Student: What is the target, and where does the binder sit?

Tutor: It is a lactamase from Chloroflexota, and the minibinder lies along a strand edge and its neighbouring loops. All structures and outcomes here are computed predictions, untested by experiment.

Student: The target sequence is: MEISWLGHSCFLIKGKEKTIITDPCHPDLGYRLGEPKADIVTVSHFHAGHSYIEGLANDPRLIKSPGEYEIGGTFVAGVASFHDDKKGEIRGKNTIYIIEIDDVTLCHLGDLGHPLDSHLIEEIGDIGILLLPVGEVSTISIDTAMEIVRQLEPPIVVPMHYKTKAFAGNLSPVDKFLDAMRIKELEAKPKLSVTSSSLPSSTQTIVLSHL

The starting binder is: MTKEEKEELRKLAKEILKDPSIKEITLAGITLEVSRDKKGIVFIPKDPEKMRKYFKEYREVLYDVLKPLLILIVPYN

A model of the two together, with the target as the first chain:
Amino acid sequence: MEISWLGHSCFLIKGKEKTIITDPCHPDLGYRLGEPKADIVTVSHFHAGHSYIEGLANDPRLIKSPGEYEIGGTFVAGVASFHDDKKGEIRGKNTIYIIEIDDVTLCHLGDLGHPLDSHLIEEIGDIGILLLPVGEVSTISIDTAMEIVRQLEPPIVVPMHYKTKAFAGNLSPVDKFLDAMRIKELEAKPKLSVTSSSLPSSTQTIVLSHL
Amino acid sequence: MTKEEKEELRKLAKEILKDPSIKEITLAGITLEVSRDKKGIVFIPKDPEKMRKYFKEYREVLYDVLKPLLILIVPYN
């Protein structure tokens, strides 16, 4: 399968038979989606930066809540979580999505606002690719993000939800996460192509350039 | 799952396609609501916990049989 970053928390995931878009972002955030087509759209929560379904060229199957979804050989699990560390009292609910496509499992944390406990770690399970919010502010801290990477031990980590030149709002830059991880001189890639057999044996961080 | 059980599932899938008045089915003792929209036929179990256990055991077989038809949604309550 192939993964492209459209900006913020929006990814275009192209499998053999299905295309998935995650958290489509409103153009007011500074990113240009380009009216992509998808078979499935996932929405972690209903904030303007994560739910701009109107920007898609077609009408995909919408997944917007916790549950298990089997769609033509593609599996999506939505796991309930919160956008804050106060059980949603401040920022509301957040759905973590576990997406299995082409024998590769991705985990999209959305705007997770709290650490993972042992129950959530078990629910997430073994994953190939972690889509991780590293922008702080309204999501987890860098220290919590690093702990999640240690807990899940994903072969691939892709940072998301961070400050870029295009982003209109206020977030930490990806460099803060990379420095904390002691990663130096990482060149952004335009896309990531992965098979289950091509997954690295130990965690690697991959930064994607937005389109 | 046995060969006979697979054939029964295939027969059930064909009946659901032919008869839009079918609003409920039973699968391995689990009642599923049937609804239809522009994107396909949607199944929603009345007992999500039993459906999660059943689906975990038979996922590949259910995909093989139901893939031509179906969207399966197992919501959390």
């Amino acid at each position: 399968m192939e993964i492209s970053w459209l900006g913020h928390s929006c990814f275009l995931i192209k499998g053999k038979e299905k295309t998935i878009i995650t958290d489509p972002c409103h153009p007011d955030l500074g990113y240009r989606l380009g009216e992509p087509k998808a078979d499935i759209v996932t929405v972690s929560h209903f904030h303007a930066g994560h739910s701009y379904i109107e920007g898609l060229a077609n009408d995909p199957r919408l997944i917007k809540s916790p549950g298990e979804y089997e769609i033509g050989g593609t599996f999506v699990a939505g796991v309930a979580s919160f956008h804050d560390d106060k059980k949603g009292e401040i920022r509301g609910k957040n759905t973590i999505y576990i997406i299995e496509i082409d024998d590769v499992t991705l985990c999209h944390l959305g705007d997770l606002g709290h650490p993972l406990d042992s129950h959530l770690i078990e629910e997430i399970g073994d994953i190939g690719i972690l889509l991780l919010p590293v922008g702080e502010v309204s999501t987890i801290s860098i220290d919590t993000a690093m702990e999640i990477v240690r807990q899940l031990e994903p072969p691939i980590v892709v940072p998301m939800h961070y400050k870029t030149k295009a982003f209109a709002g206020n977030l930490s830059p990806v460099d803060k996460f990379l420095d904390a991880m002691r990663i130096k001189e990482l060149e952004a890639k335009p896309k990531l192509s992965v098979t289950s057999s091509s997954l690295p044996s130990s965690t690697q961080t991959i930064v994607l350039s937005h389109l | 799952m046995t060969k006979e059980e697979k054939e029964e599932l295939r027969k059930l899938a064909k009946e659901i396609l032919k008869d839009p008045s079918i609003k409920e089915i039973t699968l391995a003792g689990i009642t599923l609501e049937v609804s239809r929209d522009k994107k396909g036929i949607v199944f929603i179990p009345k007992d999500p916990e039993k459906m999660r256990k059943y689906f975990k055991e038979y996922r590949e077989v259910l995909y093989d049989v139901l893939k031509p038809l179906l969207i399966l949604i197992v919501p959390y309550n």

How do they meet?

Tutor: Binder Leu72 and Val74 form backbone hydrogen bonds with target Glu70 and Glu68, pairing two strands. Nearby, binder Asp37, Arg59 and Lys67 form salt bridges with target Arg61, Glu70 and Glu17. We compare each mutant with the parent sequence, meaning the best design so far.

Student: Suppose I claim that L72N with V74N makes a better binder. Do you agree?

Tutor: I disagree; predicted binding is far worse. Both positions belong to the pairing strand, and the mutant has no reliable placement on the target. Asparagine keeps the backbone groups but suits strands poorly, which may undermine the pairing. Neither swap can be blamed alone.

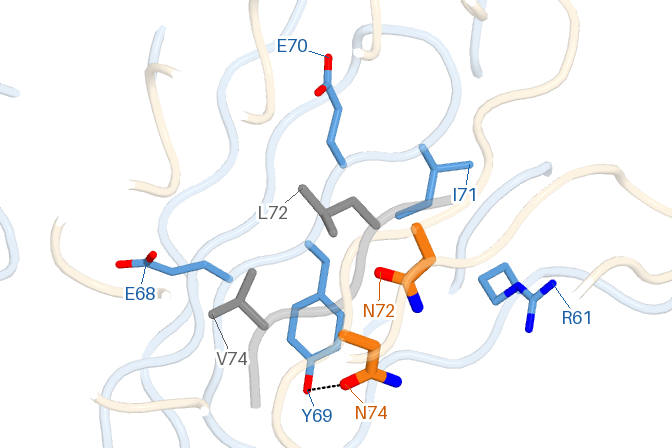
Binder swaps L72N and V74N, old side chains gray and new orange, with target Arg61 and Glu68 through Ile71 in blue. Here and below, any dashes link polar atoms that lie close in one sampled model; a bond that most other predictions lack is treated as absent in the text.

Student: Imagine the parent sequence with only D37T and L72F. How would affinity compare?

Tutor: It is predicted to be much lower. Threonine lacks the charge that pairs binder Asp37 with target Arg61, and phenylalanine adds bulk opposite target Glu70. Either could matter, but the docking is too uncertain to show new contacts.

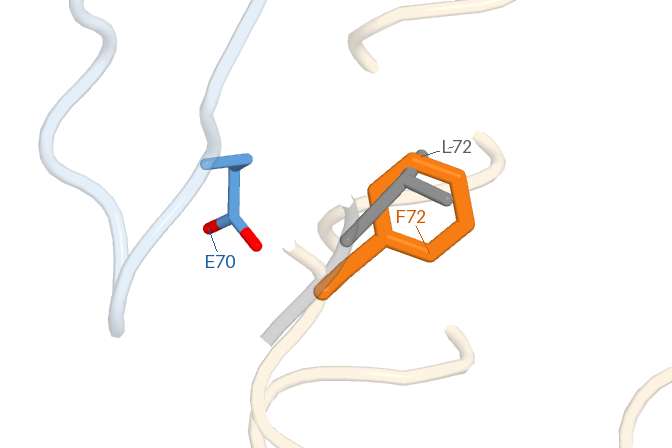
Binder swap L72F beside target Glu70.

Student: Is the F55I mutant a weaker or stronger partner?

Tutor: Apparently neither, as modelled. Binder Phe55, on a helix, rests against target Glu70, whereas isoleucine only grazes target Glu68. A smaller hydrophobic side chain seems tolerable, but the parent sequence keeps phenylalanine.

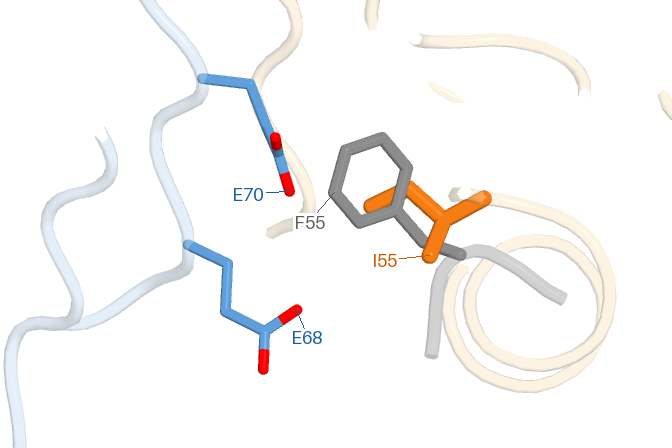
Binder swap F55I with target Glu68 and Glu70.

Student: Is K67L worse at binding than the parent sequence?

Tutor: Yes, it is predicted to be worse. Leucine cannot make this binder loop's salt bridge to target Glu17, and the complex becomes uncertain. The cause could be the lost bridge or a greasy side chain in the loop.

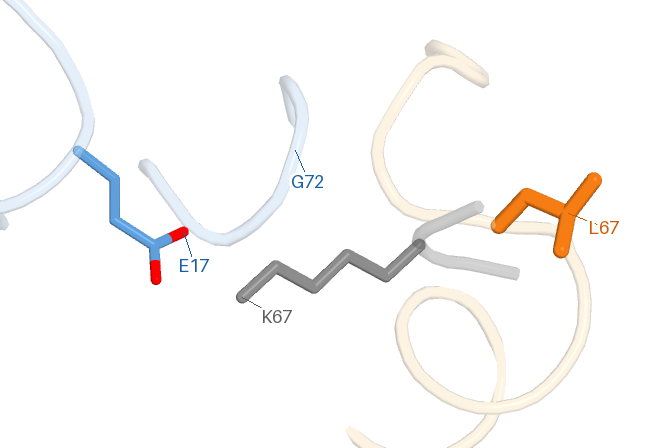
Binder swap K67L with target Glu17 and Gly72.

Student: Does Y54L improve binding?

Tutor: Yes, a large predicted improvement, so it enters the parent sequence. Neither tyrosine nor leucine at this binder loop position keeps a contact with the target. Neighbouring Phe55 gains packing against target Glu68, while binder Lys39 stops packing against target Asp59. Leucine may help the adjacent helix settle, though direct contacts don't explain the gain.

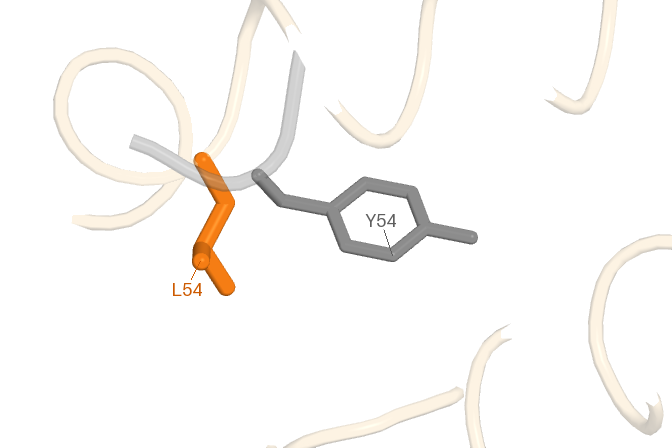
Binder swap Y54L, with no target residue near enough to draw.

Student: How would you describe the impact of P75N?

Tutor: Most likely very negative for predicted binding. Binder Pro75 only brushes target Pro66 and Gly67, yet with asparagine no dependable complex emerges. Proline restricts the backbone, so perhaps it holds the end of the pairing strand in shape.

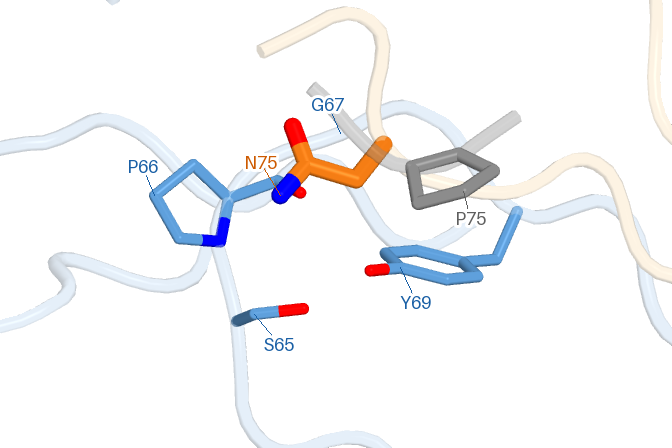
Binder swap P75N with target Ser65, Pro66, Gly67 and Tyr69.

Student: Say I claim L70I binds better than the parent sequence. Agree or disagree?

Tutor: Disagree; it is computed to bind far worse. Binder Leu70 lies against target Glu70 and shares a backbone hydrogen bond with target Gly72, while isoleucine merely skims that stretch. Binder Tyr76 also loses its backbone bond to target Pro66, and binder Phe55 its packing on target Glu68. New packing by binder Lys39 and Arg52 does not compensate. Branching next to the backbone may shift the whole strand.

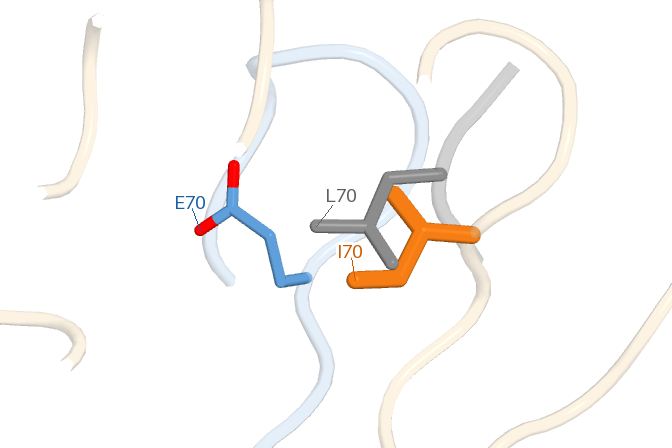
Binder swap L70I beside target Glu70.

Student: If F55Y were the only difference, how would affinity compare?

Tutor: Expected affinity is roughly unchanged. Both rings sit against target Glu68 and Phe75. Tyrosine adds a hydrogen bond to the backbone of target Glu70, while binder Tyr63 loses contact with target Gly72. The extra bond brings no evident net benefit, and Phe55 stays.

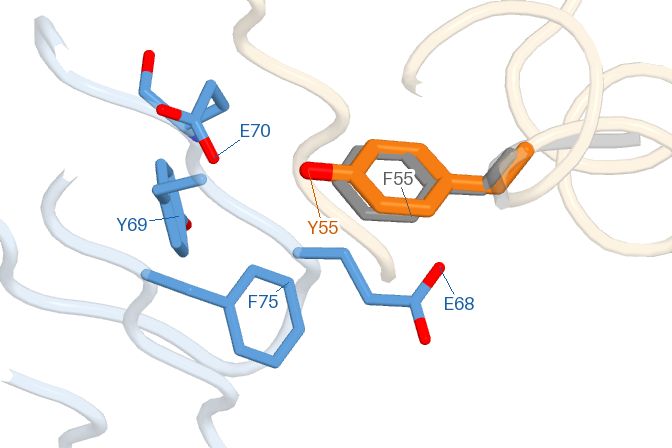
Binder swap F55Y with target Glu68, Tyr69, Glu70 and Phe75.

Student: Does R52Y make a weaker or stronger partner?

Tutor: Much weaker, the prediction suggests. Binder Arg52, on a helix, has only a glancing contact with target Glu68, and the tyrosine mutant cannot be placed with confidence. Positive charge may help near this acidic surface, but so light a contact hardly explains the drop.

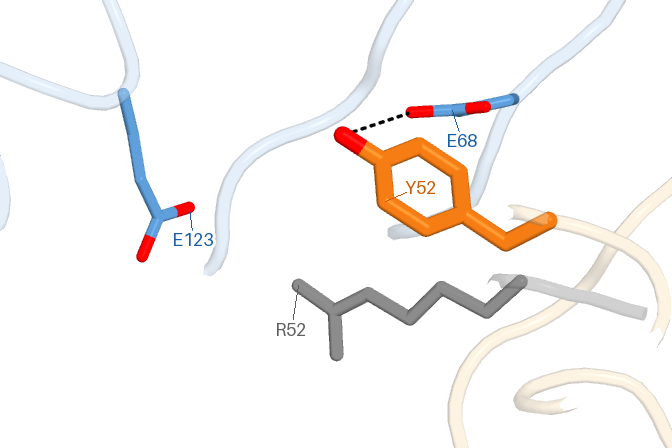
Binder swap R52Y with target Glu68 and Glu123.

Student: Is the mutant with L72M and V74I worse at binding?

Tutor: Yes, modelled binding is worse. Both binder positions keep their backbone bonds to target Glu70 and Glu68, so the contacts leave this unexplained. Side-chain fit may matter even when the strands stay paired.

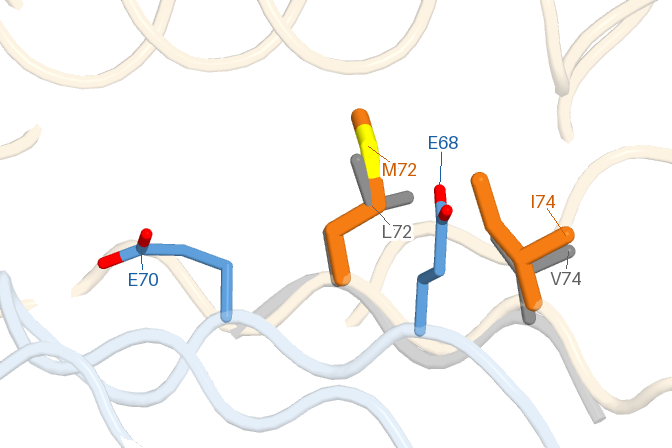
Binder swaps L72M and V74I with target Glu68 and Glu70.

Student: Is L70N an improvement?

Tutor: No, a large regression in predicted binding. Binder Leu70 offers packing against target Glu70 and a backbone bond to target Gly72; with asparagine, the binder's position is unresolved. Taken with L70I, this suggests that both leucine's shape and its hydrophobicity count.

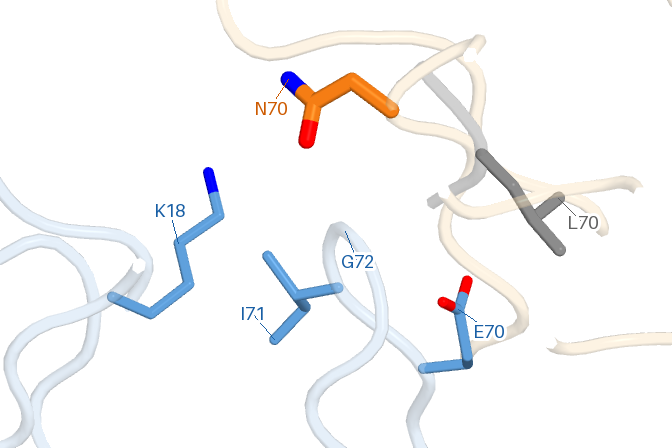
Binder swap L70N with target Lys18, Glu70, Ile71 and Gly72.

Student: What impact does F55R have on binding?

Tutor: Strongly negative, going by the prediction. Arginine forms a salt bridge with target Glu68 but gives up the ring's packing against that residue and target Phe75. Since isoleucine and tyrosine are tolerated, nonpolar bulk seems more useful here than a matching charge.

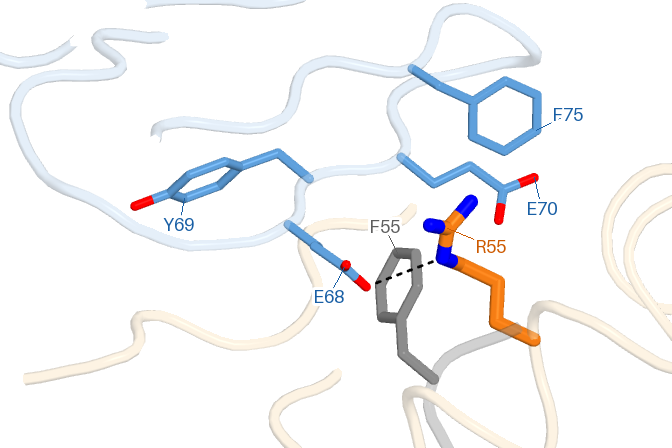
Binder swap F55R with target Glu68, Tyr69, Glu70 and Phe75.

Student: Here is a claim: L72H with I73V binds better. Do you agree?

Tutor: No, it is expected to bind far worse. In the parent sequence, Leu72 pairs with target Glu70 and Ile73 leans on target Tyr69; the mutant finds no convincing arrangement. Histidine adds polarity and valine trims the packing surface, but their effects cannot be separated.

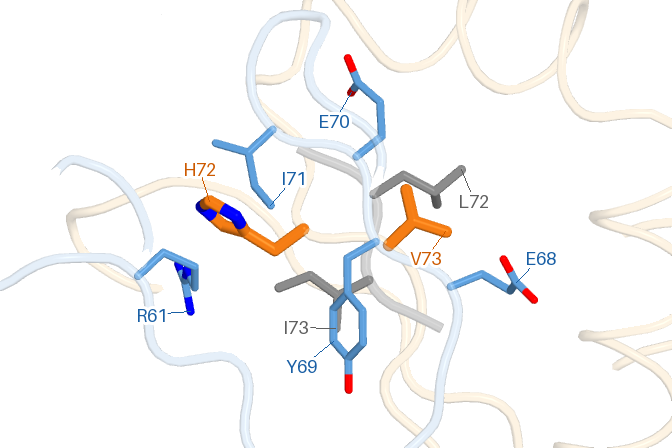
Binder swaps L72H and I73V with target Arg61 and Glu68 through Ile71.

Student: Picture a binder differing only by D37E. What happens to affinity?

Tutor: Predicted affinity is higher, and the swap joins the parent sequence. Glutamate keeps the salt bridge to target Arg61 with a side chain one carbon longer. Binder Ile73 gains packing against that arginine, and binder Phe55 against target Tyr69, though binder Tyr63 leaves target Gly72. The extra reach may let the surfaces fit more closely.

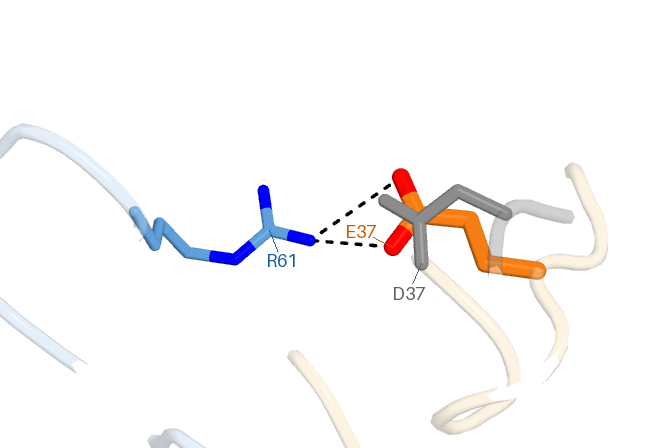
Binder swap D37E beside target Arg61.

Student: With K39E and K67G together, is the binder weaker or stronger?

Tutor: Stronger, it appears from the prediction, and both swaps are carried forward. In this parent sequence neither lysine holds a lasting target contact, and neither replacement makes one, so contacts don't explain it. Altered charge or loop flexibility might contribute, but neither swap earns the credit alone. The starting bridge to target Glu17 seems dispensable by now.

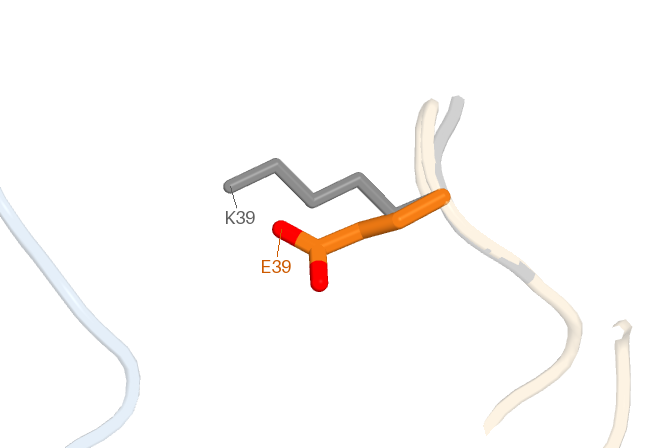
Binder swap K39E, with no target residue near enough to draw.

Student: Does E37R with F55H bind worse than the parent sequence?

Tutor: Yes, far worse, as computed. Binder Arg37 puts a positive charge beside target Arg61, where there was a salt bridge. Binder His55 still touches target Glu68 and Phe75 but loses target Tyr69. Repulsion and reduced packing are both plausible causes.

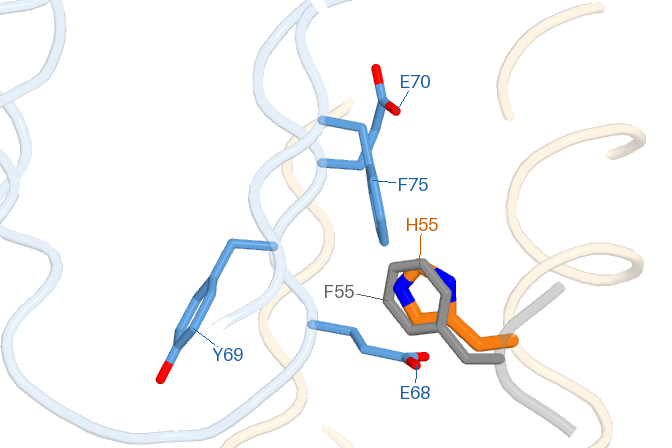
Binder swap F55H with target Glu68, Tyr69, Glu70 and Phe75.

Student: Which design comes out best overall?

Tutor: The one carrying D37E, K39E, Y54L and K67G. It is predicted to bind far better than the start, with a confidently modelled interface. Its sequence is: MTKEEKEELRKLAKEILKDPSIKEITLAGITLEVSREKEGIVFIPKDPEKMRKLFKEYREVLYDVLGPLLILIVPYN

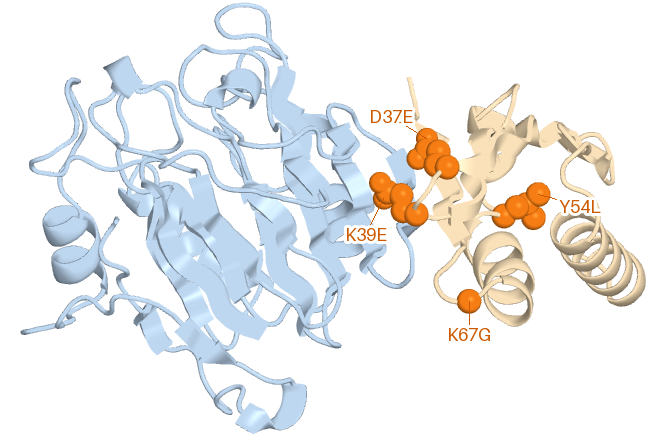
The whole final complex, with the target pale blue, the binder pale orange and side chains that differ from the start as orange spheres.

Student: So what does this target want from a binder?

Tutor: The predictions favor a hydrophobic strand paired with the target's edge. Binder Leu70, Leu72 and Val74, followed by Tyr76, bond through their backbones to target Gly72, Glu70, Glu68 and Pro66, respectively. Binder Ile73 covers target Arg61 and Tyr69.

Around that strand, they favor an acid at binder position 37, preferably glutamate, facing target Arg61, and phenylalanine or tyrosine at 55 against target Glu68 and Phe75. Binder Arg59 bridges to target Glu70 and binder Tyr63 rests on target Gly73, although no swap tests either. Away from direct contact, they favor binder Leu54, and Glu39 together with Gly67.

They argue against polar swaps in the pairing strand, replacing binder Pro75 with asparagine or Arg52 with tyrosine, leucine at 67, and arginine at 55 or, probably, 37. Even conservative swaps along the strand lower predicted binding, so its side chains appear to need a particular shape as well as hydrophobicity.